# Shaping a nanobody against glucosidase 2 subunit beta

Our target is glucosidase 2 subunit beta from perching birds (Passeriformes), possibly a single domain of it.

Target sequence: MDFGPEGEFSYLYNQCWELGTSEYLYRLCPFQRVTQRPKNGGAETNLGLWGSWAGPEGDKFGAQKYEGGTGCWQGPNRATTVRLRCGRDTAVTAASEPSRCEYLLELETPAACREPDTPGHEEHDEL

Starting nanobody, numbered sequentially along the chain: EVQLVESGGGVVQPGGSLRLSCVASRIISDSNIMAWYRQTPGNQRDWLATIFPGGPTSYADSVKGRFTVSRDNAKNTVYLQMNSLRPEDTALYYCRDRLYGYWGQGTLVTVSS

Every structure and binding effect here comes from computation, and none from laboratory measurement.

## Trial 1: R98V

We first modify the binder through R98V, in CDR3, and its predicted affinity falls. The arginine forms salt bridges with target E6 and E8 and a hydrogen bond to the backbone of target C113. Valine's short, nonpolar side chain can do none of that, which probably explains why the variant cannot be placed reliably. We keep R98.

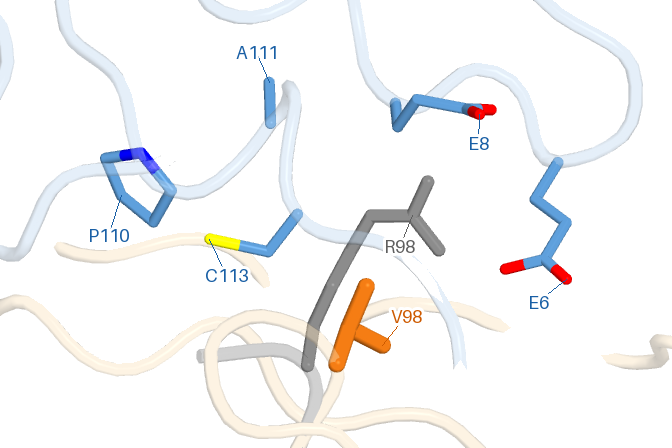
R98V laid onto the earlier pose, with the old side chain gray, the new one orange, and target E6, E8 and C113 blue. Only one of the repeated predictions is pictured each time, with dashes for its possible hydrogen bonds; the text follows the consensus of the predictions, so the two can differ.

## Trial 2: P53F

The predicted outcome of P53F, in CDR2, is a loss of binding. Proline rests against Y11, on a target helix, whereas the phenylalanine variant has no clear binding position. Perhaps the larger ring does not fit, or the loop needs proline's stiffness. P53 stays.

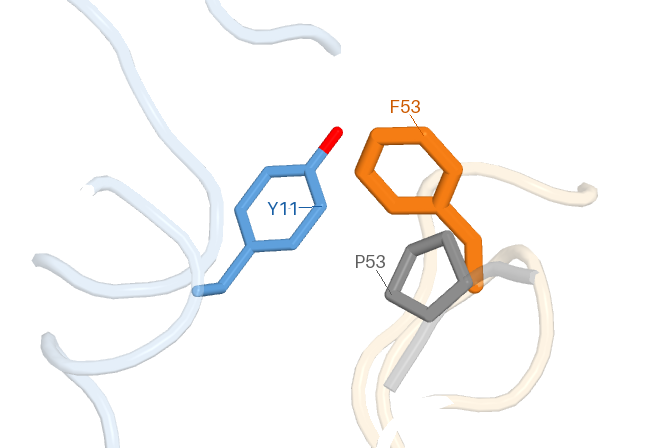
P53F beside target Y11.

## Trial 3: L99N

The L99N variant is predicted to engage the target less strongly than the best design so far. This CDR3 leucine lies against target R88; with asparagine, the binder's placement becomes uncertain. The two are similar in size, so polarity is the likelier problem. We set the change aside.

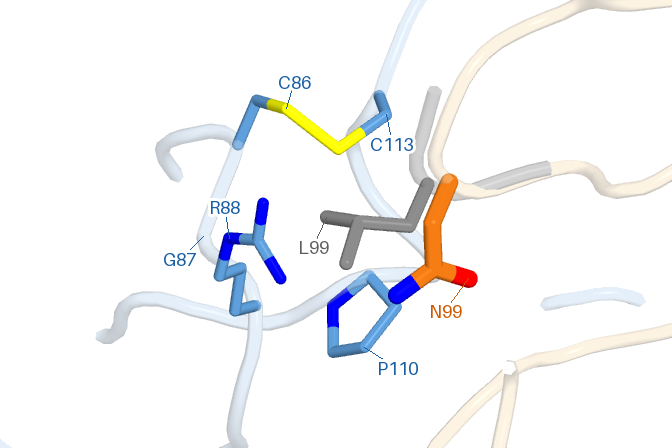
L99N near target C86, G87, R88 and C113.

## Trial 4: R98L/G101Y

With R98L/G101Y, both in CDR3, the computed affinity falls. Leucine cannot supply R98's salt bridges, while tyrosine adds bulk where glycine only brushes target P116. We get no dependable pose and cannot separate the changes, though trial 1 makes the missing arginine a suspect. Neither is kept.

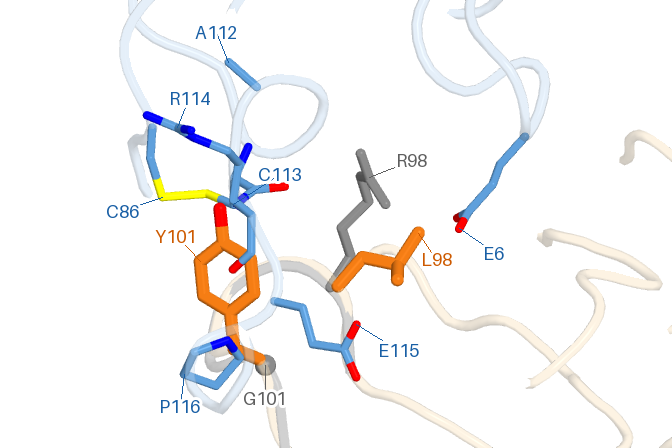
R98L/G101Y laid onto the earlier pose, with target E6, C113, E115 and P116.

## Trial 5: S58T/Y100E

For S58T/Y100E, the modelled outcome is weaker engagement. Binder S58, in CDR2, grazes target E6 and G7, and binder Y100, in CDR3, grazes target P116. Such faint contacts explain little, and the variant's pose is unresolved. An acidic target surface might repel the glutamate, but either change could be responsible. We drop both.

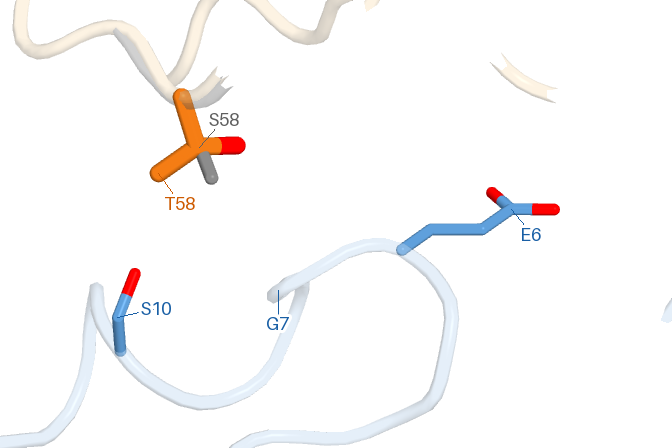
S58T laid onto the earlier pose, with target E6, G7 and S10.

## Trial 6: Y100S

The Y100S variant is expected to bind about as strongly as the best design so far. Tyrosine hardly reaches target P116, and serine makes no lasting contact, so the aromatic ring seems dispensable here. With nothing gained, we stay with the starting nanobody.

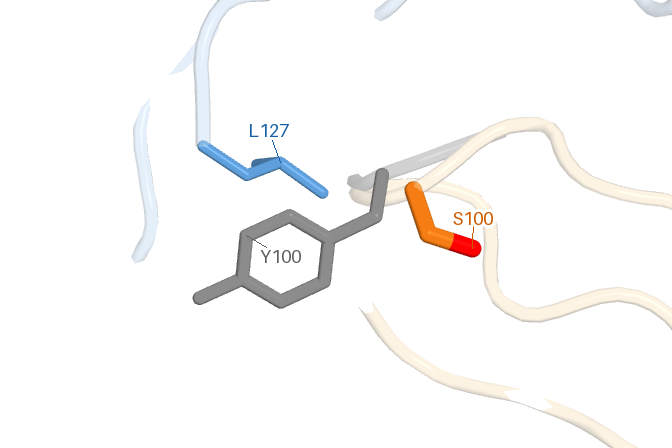
Y100S with target L127, the old binder laid onto the new pose.

## Trial 7: S29P

Now we modify CDR1 through S29P, and predicted affinity rises. Serine only skims target R88, and proline has no consistent partner. Elsewhere, however, binder R96 gains a salt bridge with target E115. Proline restricts the backbone, so it may help indirectly by shaping the loop. We carry P29 forward.

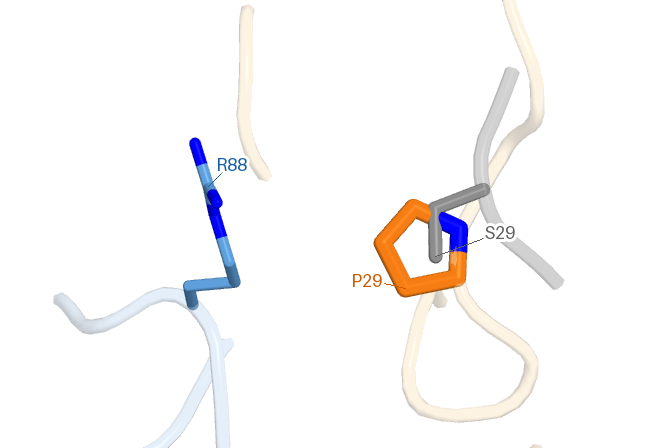
S29P near target R88.

## Trial 8: S31D

The computed result of S31D, also in CDR1, is a loss of affinity. Serine hydrogen-bonds to target D89 and to the backbone of target R88. Aspartate lacks that hydroxyl donor and would bring a negative charge up to D89, a plausible reason why no convincing pose emerges. S31 stays.

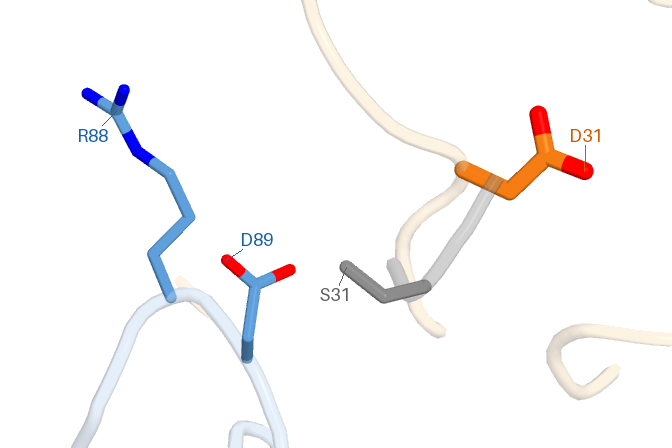
S31D laid onto the earlier pose, with target R88 and D89.

## Trial 9: L99Y

The L99Y variant is predicted to engage the target more strongly than the best design so far. Leucine at this stage touches target G87 and R88. Tyrosine keeps both and also reaches target C86 and C113, while binder R98 settles against target A111. The broad ring appears to cover this patch more fully. We adopt Y99.

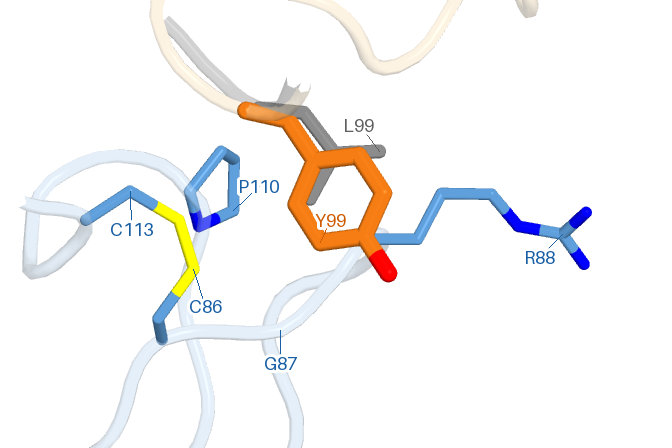
L99Y with target C86, G87, R88 and C113.

## Trial 10: R96W

When we modify CDR3 through R96W, predicted affinity falls sharply. Tryptophan lies against target E115 and P116 but gives up arginine's salt bridge to E115. The pose shifts, binder W103 meets P116, and binder R98 loses its salt bridge with target E8. The added packing apparently cannot repay the lost charge pairing, so we keep R96.

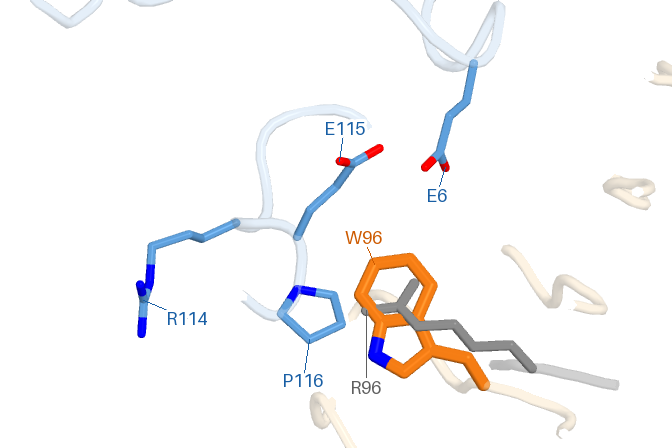
R96W with target E6, R114, E115 and P116.

## Trial 11: F52L

The predicted outcome of F52L, in CDR2, is an improvement in binding. Leucine sits against target E8 and Y11, just as phenylalanine does. What is new is a hydrogen bond from binder T50 to the backbone of target E6, so the smaller side chain may let its neighbours approach more closely. L52 joins P29 and Y99.

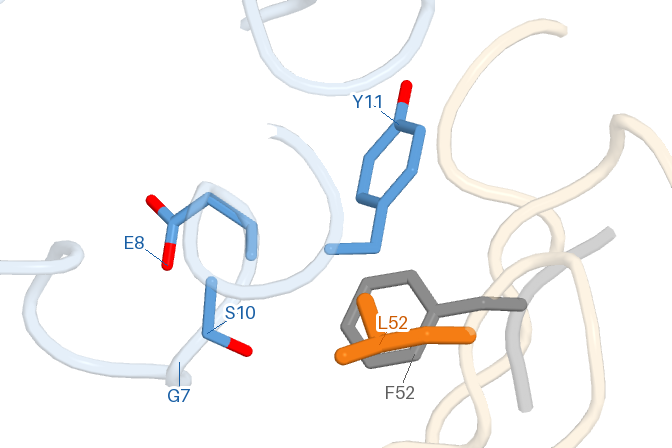
F52L with target G7, E8, S10 and Y11.

## Trial 12: Y100H

The Y100H variant is expected to bind less strongly than the best design so far. Tyrosine now lightly touches target R88, while histidine holds no regular contact, and binder R98 loses a hydrogen bond to the backbone of target A111. Since serine is tolerated in trial 6, losing tyrosine is an incomplete explanation; the effect may be indirect. We keep Y100.

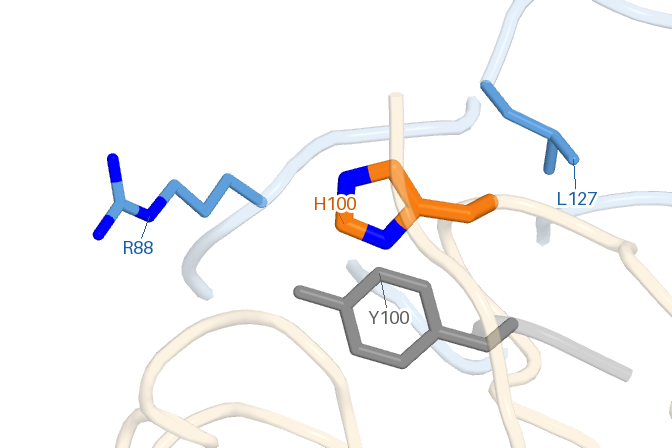
Y100H with target R88 and L127.

## Trial 13: R98N

We next modify the binder through R98N, and computed affinity drops steeply. Consider what arginine is doing by now: it pairs with target E6 and E8 and hydrogen-bonds to the target backbone at A111 and C113. Asparagine is polar, but presumably lacks the reach and charge to substitute, and the variant has no trustworthy pose. R98 remains.

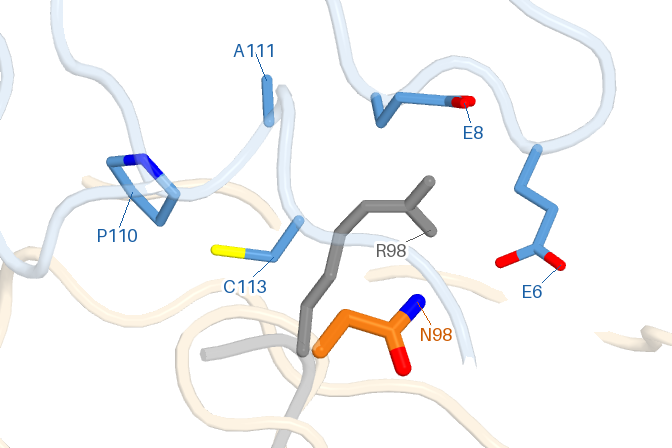
R98N laid onto the earlier pose, with target E6, E8, A111 and C113.

## Trial 14: Y99V

For Y99V, the modelled outcome is a large loss of binding. Valine touches target P110 and C113 but gives up C86, G87 and R88, and binder R98 no longer rests on target A111. This suggests that being hydrophobic is not enough, and that the side chain must also span the patch. We keep Y99.

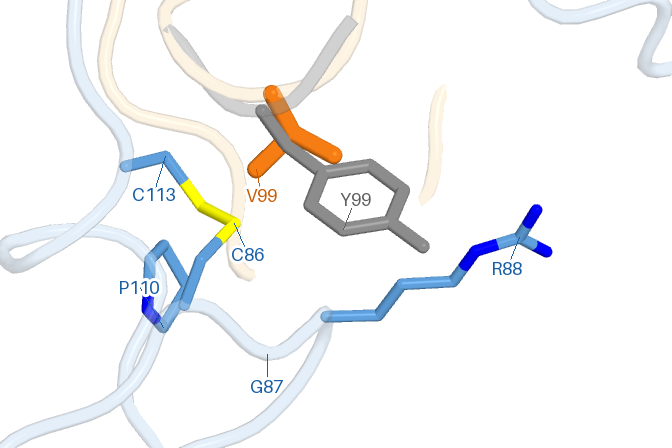
Y99V with target C86, G87, R88, P110 and C113.

## Trial 15: R98K

The R98K variant is predicted to engage the target far less strongly than the best design so far. In a different pose, lysine touches target E6 and E8 but forms a salt bridge only with E8, and the hydrogen bonds to target A111 and C113 disappear. Charge alone seems insufficient: arginine's flat guanidinium group can bond across a wider area. We retain R98.

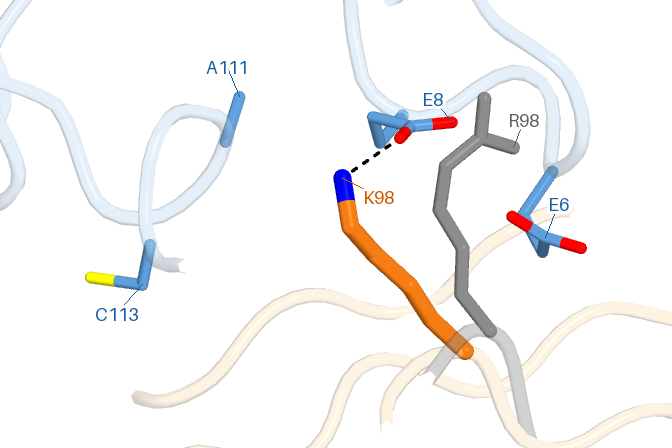
R98K with target E6, E8, A111 and C113, the old binder laid onto the new pose.

## Trial 16: P29T/P56I

With P29T/P56I, in CDR1 and CDR2 respectively, predicted affinity rises. Neither proline has a persistent target contact, nor does the new threonine, but isoleucine leans against target Y11. That hydrophobic contact is a reasonable explanation, although neither change is tested alone. We keep both.

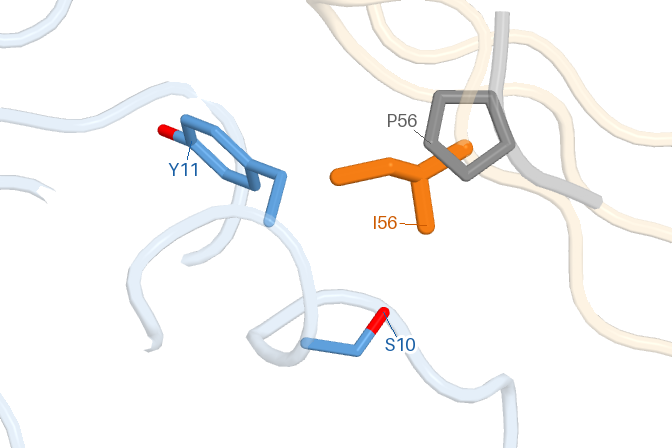
P56I with target S10 and Y11.

## What this target wants from a binder

The best design overall carries S29T/F52L/P56I/L99Y and is predicted to bind far better than the starting nanobody, with a confidently modelled interface.

Final sequence: EVQLVESGGGVVQPGGSLRLSCVASRIITDSNIMAWYRQTPGNQRDWLATILPGGITSYADSVKGRFTVSRDNAKNTVYLQMNSLRPEDTALYYCRDRYYGYWGQGTLVTVSS

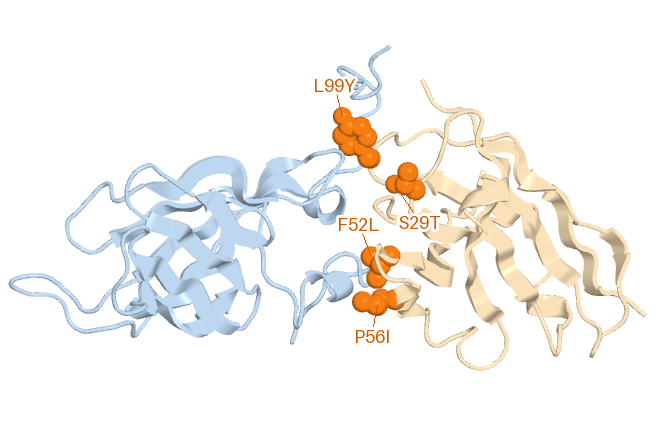
The final complex, with the target pale blue, the binder pale orange and side chains that differ from the start as orange spheres.

So what do the predictions favor? Above all, they favor arginine at binder position 98, linking target E6 and E8 to the backbone of A111 and C113. Beside it, they favor a broad aromatic side chain, Y99, covering target C86 to R88 and C113.

Around target Y11, they favor moderately sized nonpolar side chains: the binder's I33, L52, P53 and I56. The target's acidic residues take donors or positive charges, with binder Y37 and T50 bonding to E6, S31 to D89, and R26 pairing with D125.

They argue against replacing R98, even with lysine, and against asparagine or valine at binder position 99, aspartate at 31, and bulky aromatics at 53 or 96. Whatever you change, check its neighbours too, because the predicted gains and losses often come with altered contacts elsewhere.